# Substitutions in an antibody Fv directed at acyl carrier protein

The target is acyl carrier protein from Cyanophyceae.

Target sequence: MQSHESQDIERSVCELLKDIVGSQRQLCLRHRLVKDLKIDSDVLSFEFAIPLQEKLKIDVPDDEWLNVYTIEDAINLLKRYQSK

Starting Fv, numbered sequentially within VH and VL: VH: EVQLVESGPALVKPTQTLTLTCSFSGFSVSDSDIYISWIRQPPGKALEWLALIDLDEDSNYITYSSSLKTRLTISKDTSKSQVVLTMTNMDPVDTATYYCARLTFLDPSGNTGLDLWGRGTLVTVSS VL: QPVLTQPPSASGTPGQRVTISCSGSSSKIGRVIISWYQQVPGTAPKLLIYGNNQRPSGVPDRFSGSKSATSASLAISGLQSEDEADYYCAAKLGFGEPNVVFGGGTKLTVL

Predicted complex (target, then binder):
Amino acid sequence: MQSHESQDIERSVCELLKDIVGSQRQLCLRHRLVKDLKIDSDVLSFEFAIPLQEKLKIDVPDDEWLNVYTIEDAINLLKRYQSK
Amino acid sequence: EVQLVESGPALVKPTQTLTLTCSFSGFSVSDSDIYISWIRQPPGKALEWLALIDLDEDSNYITYSSSLKTRLTISKDTSKSQVVLTMTNMDPVDTATYYCARLTFLDPSGNTGLDLWGRGTLVTVSS
Amino acid sequence: QPVLTQPPSASGTPGQRVTISCSGSSSKIGRVIISWYQQVPGTAPKLLIYGNNQRPSGVPDRFSGSKSATSASLAISGLQSEDEADYYCAAKLGFGEPNVVFGGGTKLTVL
């Protein structure tokens, strides 16, 4: 049950990032969203964080996203608010 | 001892380029979570953030104040434990104390803060 | 660029509780992370509060931070004469970006 839900979060994060940076891009959990993937902060807010929360039906306080630096950080944040 | 020391000229003429050096010691640059920031403060006025650079040797991450970015250049030489700020076309309104400060991750939640500041160096721009 | 608004001054007497507010002009405070800095006259600023409400080691627990959707506050309880200083809020605005911008500062006078 939790393993399946964790896979849904990871899959959704990776799929959306590939939509933003290109489907051919190799992604690693340690990749930094701004520094490595070169995604603008505004794009991360409107095209990543908001759509993820809508798709996964997870409600994350807006300022929690500001401390997300890596792909893994995003996954862990979503897992934390999914299970409360 | 962990410290940051600002150095540069005390007096600059209008239109000249200011070069400031931040010398850091007592902490390792091999950690990927350390940044150096420059902040200025005109006499009797508020703090103003200028620029930030990642000390990670594998990173080229730099950001500048949007209002001043055309006048600012920040660079690092980690082998000398130095960060350098250059500000072009100085004007009397740029008279201020210039600080360098360390920004670090303060907890596992990813919170950051300017936890170490130099003493500052006063730069006067006068004709 | 966002402007953080603080009252230019505040005052209190020893032993009282004082609050200093920080609000945003163009963005909601609920979307940013607030830190607070203390600057004693003639010295460099010192980190007082980070992560909206966290105290670094060595900062007395009479200093506290809070944040709502519309404002952030620094509270100082048990006010002491050495608390006379300038206080700055600072906001982290960018998703995944470490930099901050400063408010205009509040001069606290201890009567």
């Amino acid at each position: 049950m939790q393993s399946h839900e964790s896979q849904d979060i990871e899959r959704s994060v990776c799929e959306l990032l590939k939509d933003i940076v290109g489907s051919q891009r190799q992604l690693c959990l340690r990749h930094r969203l701004v520094k490595d993937l070169k995604i603008d902060s505004d794009v991360l807010s409107f095209e990543f964080a908001i759509p993820l929360q809508e798709k996964l039906k997870i409600d994350v306080p807006d300022d929690e996203w500001l401390n997300v630096y890596t792909i893994e950080d995003a996954i862990n944040l979503l897992k934390r608010y999914q299970s409360k | 001892e962990v410290q940051l020391v600002e150095s540069g000229p005390a007096l600059v003429k209008p239109t000249q380029t200011l070069t400031l050096t931040c010398s850091f010691s007592g902490f390792s640059v091999s950690d990927s979570d350390i940044y150096i920031s420059w902040i200025r403060q005109p006499p009797g006025k508020a703090l103003e953030w200028l620029a930030l650079i990642d000390l990670d040797e594998d990173s080229n991450y730099i950001t500048y104040s949007s209002s001043l970015k055309t006048r600012l250049t920040i660079s690092k030489d980690t082998s000398k434990s130095q960060v350098v700020l250059t500000m072009t076309n100085m004007d009397p309104v740029d008279t201020a104390t210039y600080y360098c400060a360390r920004l670090t991750f303060l907890d596992p939640s990813g919170n950051t803060g300017l936890d170490l500041w130099g003493r500052g160096t006063l730069v006067t721009v006068s004709s | 660029q966002p402007v953080l608004t603080q009252p230019p001054s505040a005052s209190g007497t020893p032993g009282q509780r004082v609050t200093i507010s920080c609000s945003g002009s163009s963005s909601k405070i609920g979307r940013v992370i607030i830190s607070w800095y203390q600057q004693v006259p003639g010295t460099a600023p010192k980190l007082l509060i980070y992560g909206n409400n966290q105290r670094p080691s060595g900062v007395p627990d009479r200093f506290s931070g809070s944040k709502s959707a519309t404002s952030a506050s620094l509270a100082i309880s048990g006010l002491q004469s050495e608390d006379e200083a300038d206080y700055y809020c600072a906001a982290k605005l960018g998703f995944g970006e470490p930099n901050v911008v400063f408010g205009g500062g509040t001069k606290l006078t201890v009567l």

All structures and effects described here are computed predictions rather than measurements, and real binding may differ.

Trial 1. VH D54→R replaces a CDR-H2 aspartate that forms a salt bridge with target K35. Per the model, the substitution probably lowers affinity greatly. No reliable pose emerges, plausibly because the reversed charge repels target K35 and nearby R32.

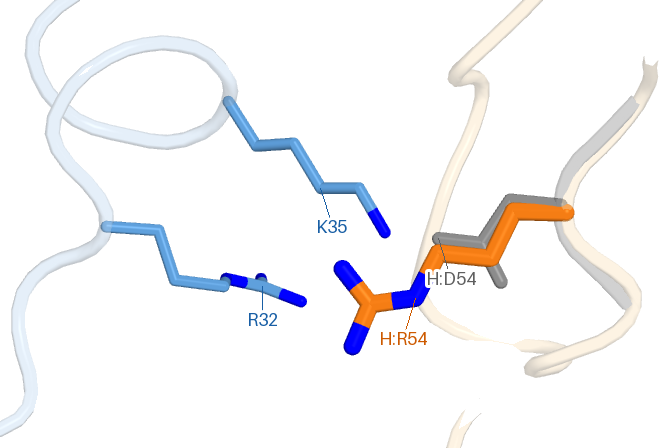
VH D54→R near target R32 and K35, overlaid on the earlier pose, with the old side chain gray, the new one orange and target residues blue. In every panel, a dashed line is a polar contact in that particular model; some don't hold up in repeat predictions, and the text doesn't count them.

Trial 2. VL K92→R alters a CDR-L3 lysine that rests against target L66 and hydrogen-bonds to its backbone and to N67 and Y69. Predicted binding improves, and the variant becomes the working design. Arginine keeps the same partners, so the contacts alone do not explain the gain; its broader guanidinium group may offer better hydrogen-bond geometry.

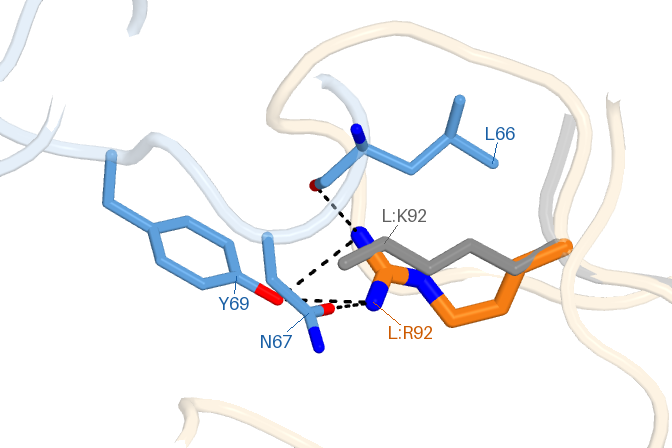
VL K92→R with target L66, N67 and Y69.

Trial 3. VL G30→H and VL R31→L change CDR-L1, where the glycine grazes target D62 and D63 and the arginine lies against D62 in a salt bridge. This variant is expected to stick to the target far worse than the working design. Histidine brushes D63, leucine touches D62 without pairing its charge, and VH D54 gains packing with target K35. The lost salt bridge is a likely cause, although neither substitution is tested alone.

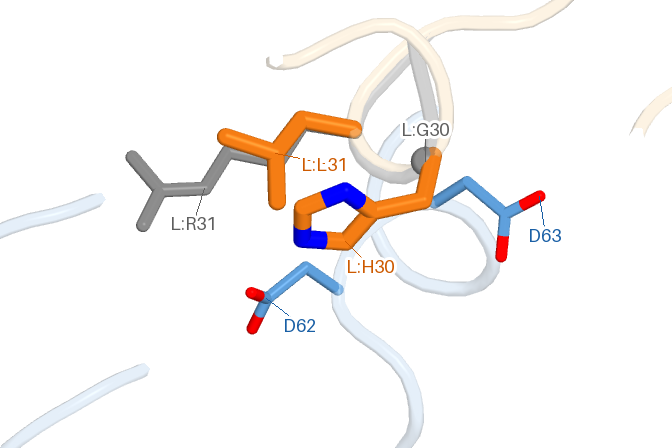
VL G30→H and VL R31→L with target D62 and D63.

Trial 4. VH N111→A replaces a CDR-H3 asparagine hydrogen-bonded to target N67, and VL E97→S a CDR-L3 glutamate that skims target S41. The modelled binder engages the target much less tightly than the working design does. Its placement is uncertain. Alanine cannot make a side-chain hydrogen bond, which may matter, but the serine could also contribute.

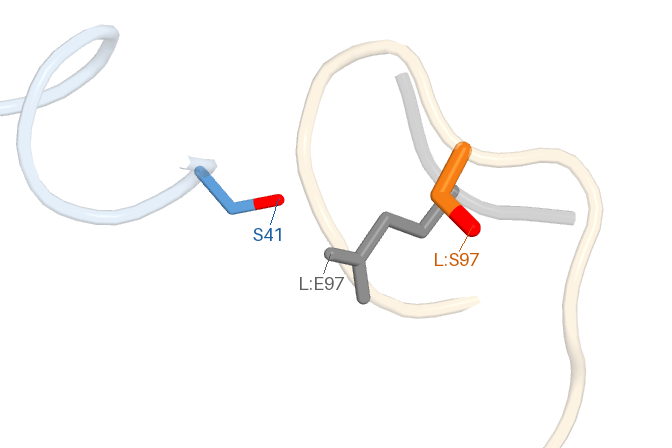
VL E97→S with target S41.

Trial 5. VH N111→E exchanges the same partner of target N67 for a longer, acidic residue. With it, the binder appears in the prediction to bind far less tightly. Glutamate still hydrogen-bonds to N67, but the backbone hydrogen bond between VH S109 and N67 disappears, suggesting that the added length or charge unsettles the loop.

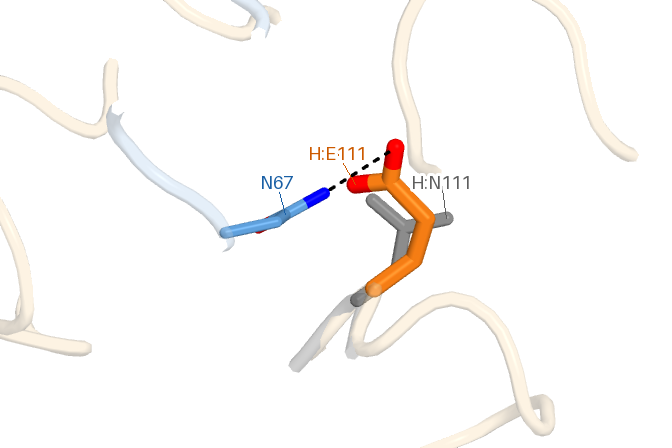
VH N111→E with target N67.

Trial 6. VH F105→I replaces a CDR-H3 ring lying against target Y69, while VL R92→I replaces the arginine bonded to target L66, N67 and Y69. According to the model, the pair probably reduces affinity sharply. The complex has no dependable pose. Isoleucine supplies neither an aromatic face nor side-chain hydrogen bonds, so either change could be responsible.

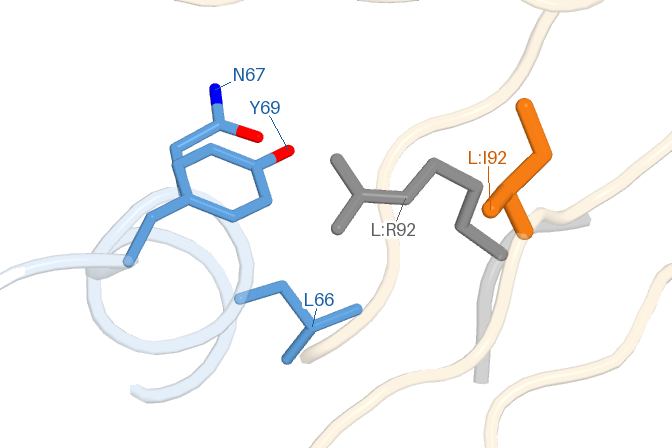
VL R92→I with target L66, N67 and Y69, overlaid on the earlier pose.

Trial 7. VH S109→T and VH N111→A alter CDR-H3 residues that both hydrogen-bond to target N67, the serine by a backbone bond. Computed binding deteriorates severely, leaving the new contacts unresolved. The alanine shared with trial 4 is a reasonable suspect, though threonine's branching might also strain the loop.

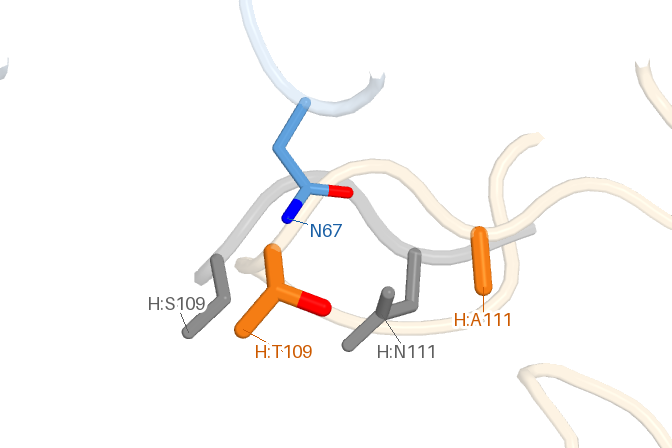
VH S109→T and VH N111→A with target N67.

Trial 8. VH D54→Y and VH G110→Y put tyrosines in place of the aspartate paired with target K35 and a CDR-H3 glycine with a backbone hydrogen bond to target Y69. The binder is predicted to hold the target much worse than the working design. It cannot be placed with confidence; lost charge pairing and crowding at the glycine site are both plausible causes.

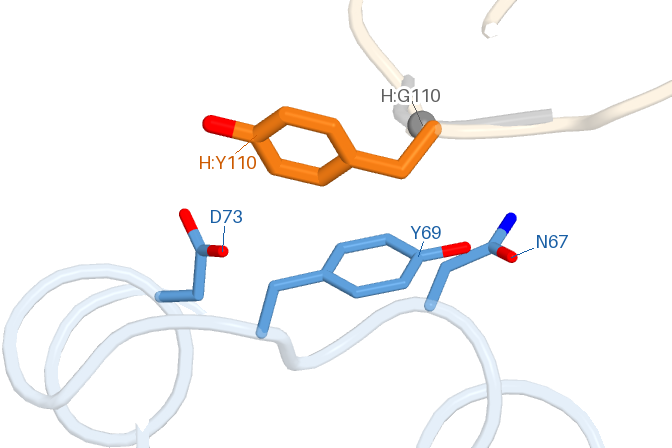
VH G110→Y with target N67, Y69 and D73, overlaid on the earlier pose.

Trial 9. VL R92→Q gives a neutral amide to the position that hydrogen-bonds to target L66, N67 and Y69. The variant is expected to engage the target far less tightly than the working design does, and no trustworthy pose results. Since lysine and arginine both support these bonds, the site seems to need reach or positive charge as well as polarity.

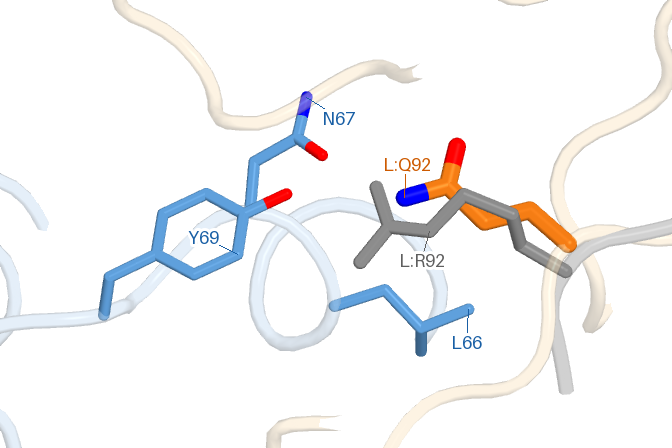
VL R92→Q with target L66, N67 and Y69, overlaid on the earlier pose.

Trial 10. VL N52→G replaces a CDR-L2 asparagine hydrogen-bonded to target D63. With glycine, the modelled binder appears to bind much more weakly. Its pose is undetermined, but the missing amide and a more flexible backbone could each loosen the hold on this acidic patch.

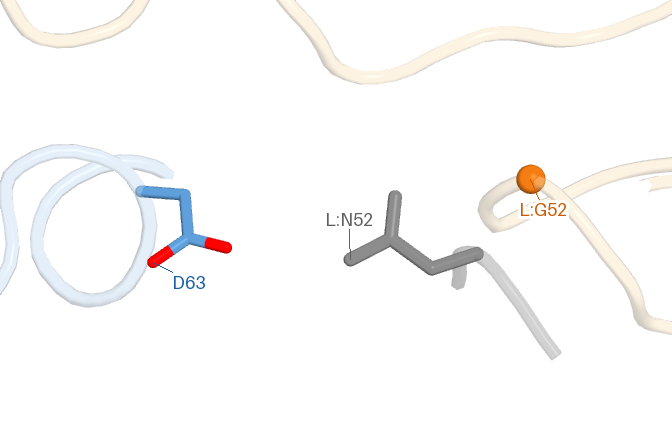
VL N52→G with target D63.

Trial 11. VL G96→K adds a side chain where the CDR-L3 backbone hydrogen-bonds to the backbone of target L66. Per the model, affinity probably falls steeply. No contacts can be assigned reliably. Such a close approach between main chains may depend on glycine's small size or conformational freedom.

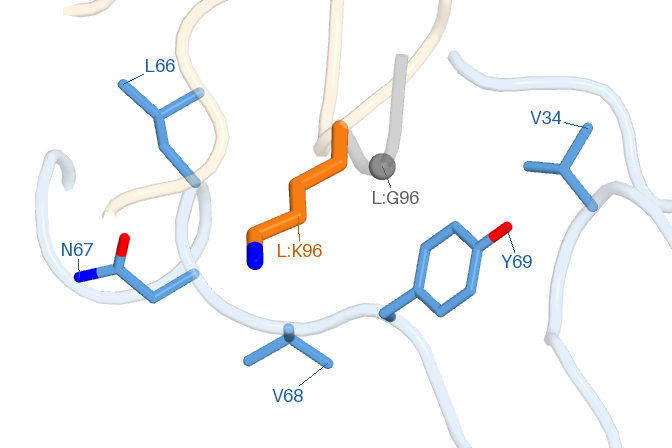
VL G96→K with target V34, L66, N67, V68 and Y69.

Trial 12. VH Y61→F removes the hydroxyl from a CDR-H2 ring resting on target V34 and K35. Alongside it, VL F95→M replaces a CDR-L3 residue that contacts target S41, L44, W65 and V68 and has a backbone hydrogen bond to S41. Predicted binding improves, and both substitutions enter the working design. VH F61 retains its partners, while methionine keeps the backbone bond and trades packing against S41 for target F48. VH D54 also gains packing with target K35, and VL R92 with target Y69. Flexible methionine may fit the hydrophobic pocket better, but the two effects cannot be separated.

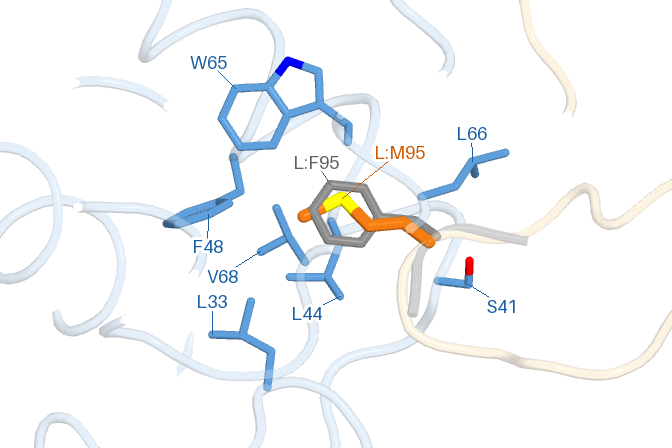
VL F95→M with target L33, S41, L44, F48, W65, L66 and V68.

Trial 13. VL L93→I and VL P98→M change CDR-L3, where the leucine only grazes target L66 and the proline makes no consistent contact. This binder is expected to stick to the target better than the working design, and takes its place. Isoleucine remains marginal, whereas methionine settles against target Y69. That added nonpolar contact may explain the gain, although either substitution could also reshape the loop.

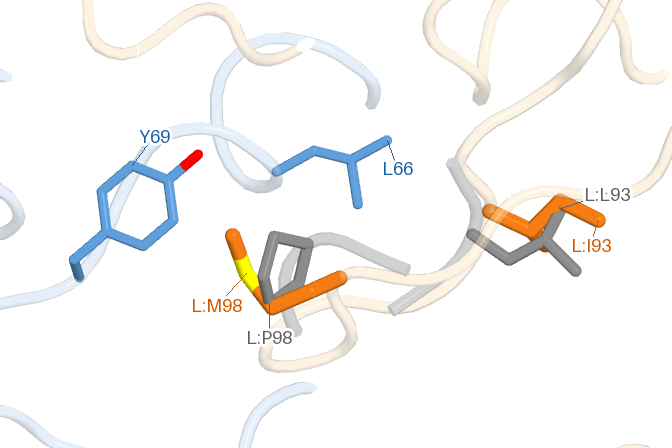
VL L93→I and VL P98→M with target L66 and Y69.

Trial 14. VH F105→E and VL I93→E place glutamates at positions that respectively lean on target Y69 and brush target L66. The variant is computed to engage the target much less tightly than the working design does. Both glutamates only skim those partners, while VL R92 loses its packing with Y69 and VL M95 with target F48. Charge at these formerly nonpolar sites may disturb the surrounding interface.

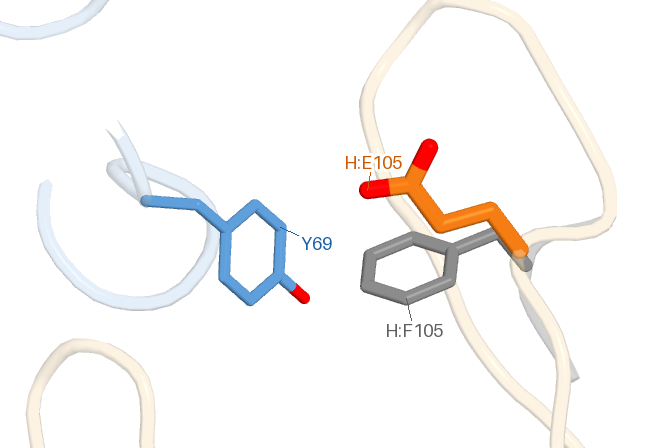
VH F105→E with target Y69.

Trial 15. VH F105→N and VH G110→L change residues that meet target Y69 through ring packing and a backbone hydrogen bond, respectively. With both, the binder appears in the model to bind far less tightly. No credible pose is found, perhaps because asparagine offers too little nonpolar surface or leucine crowds the loop.

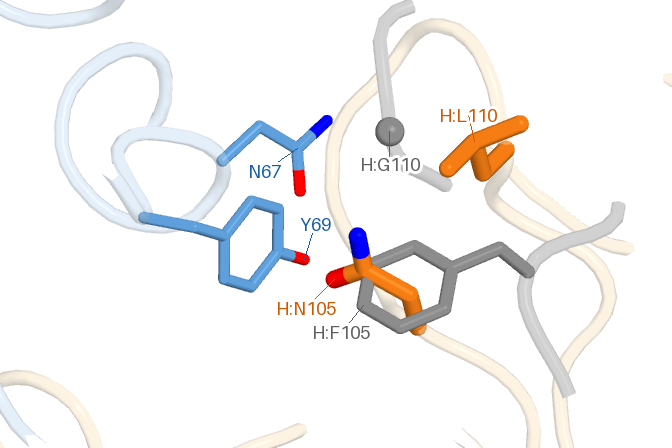
VH F105→N and VH G110→L with target N67 and Y69, overlaid on the earlier pose.

Trial 16. VH S32→Q lengthens a CDR-H1 residue that has a backbone hydrogen bond to target K35. By the model's estimate, affinity is probably about unchanged, and the working design keeps serine. Glutamine preserves that bond and adds one to target R32, whose benefit may be offset by the cost of ordering a longer side chain.

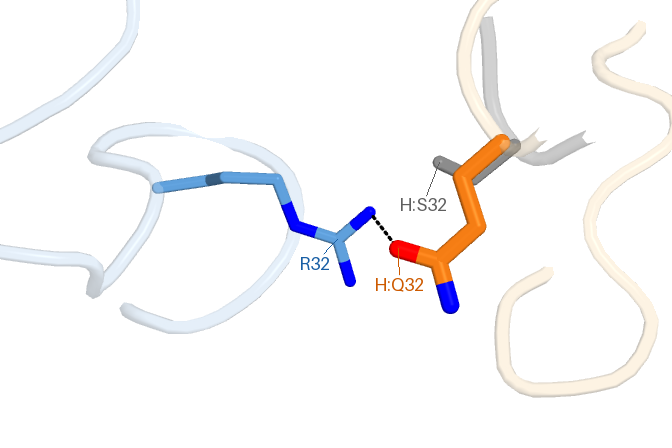
VH S32→Q with target R32.

Trial 17. VH F105→W enlarges the ring lying against target Y69. Predicted binding deteriorates greatly. Tryptophan still rests on Y69, so the contacts do not account for the decline; the larger ring may fit poorly among the surrounding loops.

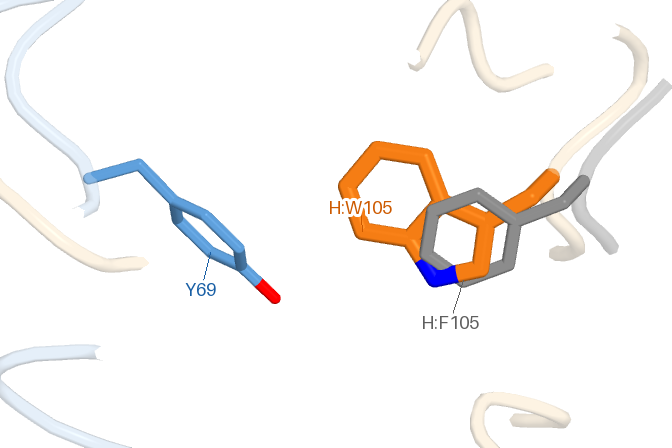
VH F105→W with target Y69, the earlier binder overlaid on the new pose.

The best design is the one reached in trial 13, carrying VH Y61→F and VL K92→R, L93→I, F95→M and P98→M. Its interface is modelled with confidence, and it is predicted to bind far better than the starting Fv.

Final sequence: VH: EVQLVESGPALVKPTQTLTLTCSFSGFSVSDSDIYISWIRQPPGKALEWLALIDLDEDSNFITYSSSLKTRLTISKDTSKSQVVLTMTNMDPVDTATYYCARLTFLDPSGNTGLDLWGRGTLVTVSS VL: QPVLTQPPSASGTPGQRVTISCSGSSSKIGRVIISWYQQVPGTAPKLLIYGNNQRPSGVPDRFSGSKSATSASLAISGLQSEDEADYYCAARIGMGEMNVVFGGGTKLTVL

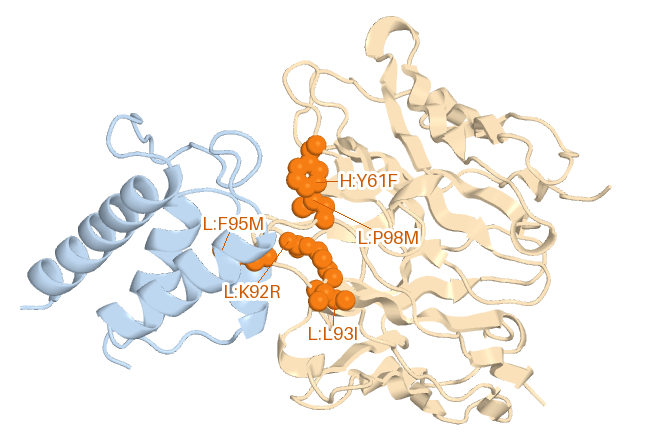
The final complex, with the target pale blue, the binder pale orange and side chains that differ from the start as orange spheres.

Against this target, the predictions favor a close hydrogen-bond network around L66, N67 and Y69. It draws on a long cationic residue at VL 92, preferably arginine, asparagine at VH 111, and backbone bonds involving VH S109, VH G110 and VL G96. Nonpolar packing completes it, with phenylalanine at VH 105 and methionine at VL 98 against target Y69, methionine at VL 95 among target L44, F48, W65 and V68, and an aromatic ring at VH 61 over target V34 and K35. Support for the methionines and VH F61 comes only from paired substitutions.

On either side, the predictions favor complementary charge and polarity: VH D54 and D56 facing target K35 and R32, and VL R31, N52 and framework K67 facing target D62 and D63. They disfavor reversing or removing such partners, shortening and neutralizing VL 92, adding bulk at the glycines that make backbone bonds, and introducing acids near target L66 to Y69. Every variant replacing VH F105 has much weaker predicted binding, although only tryptophan is tested alone.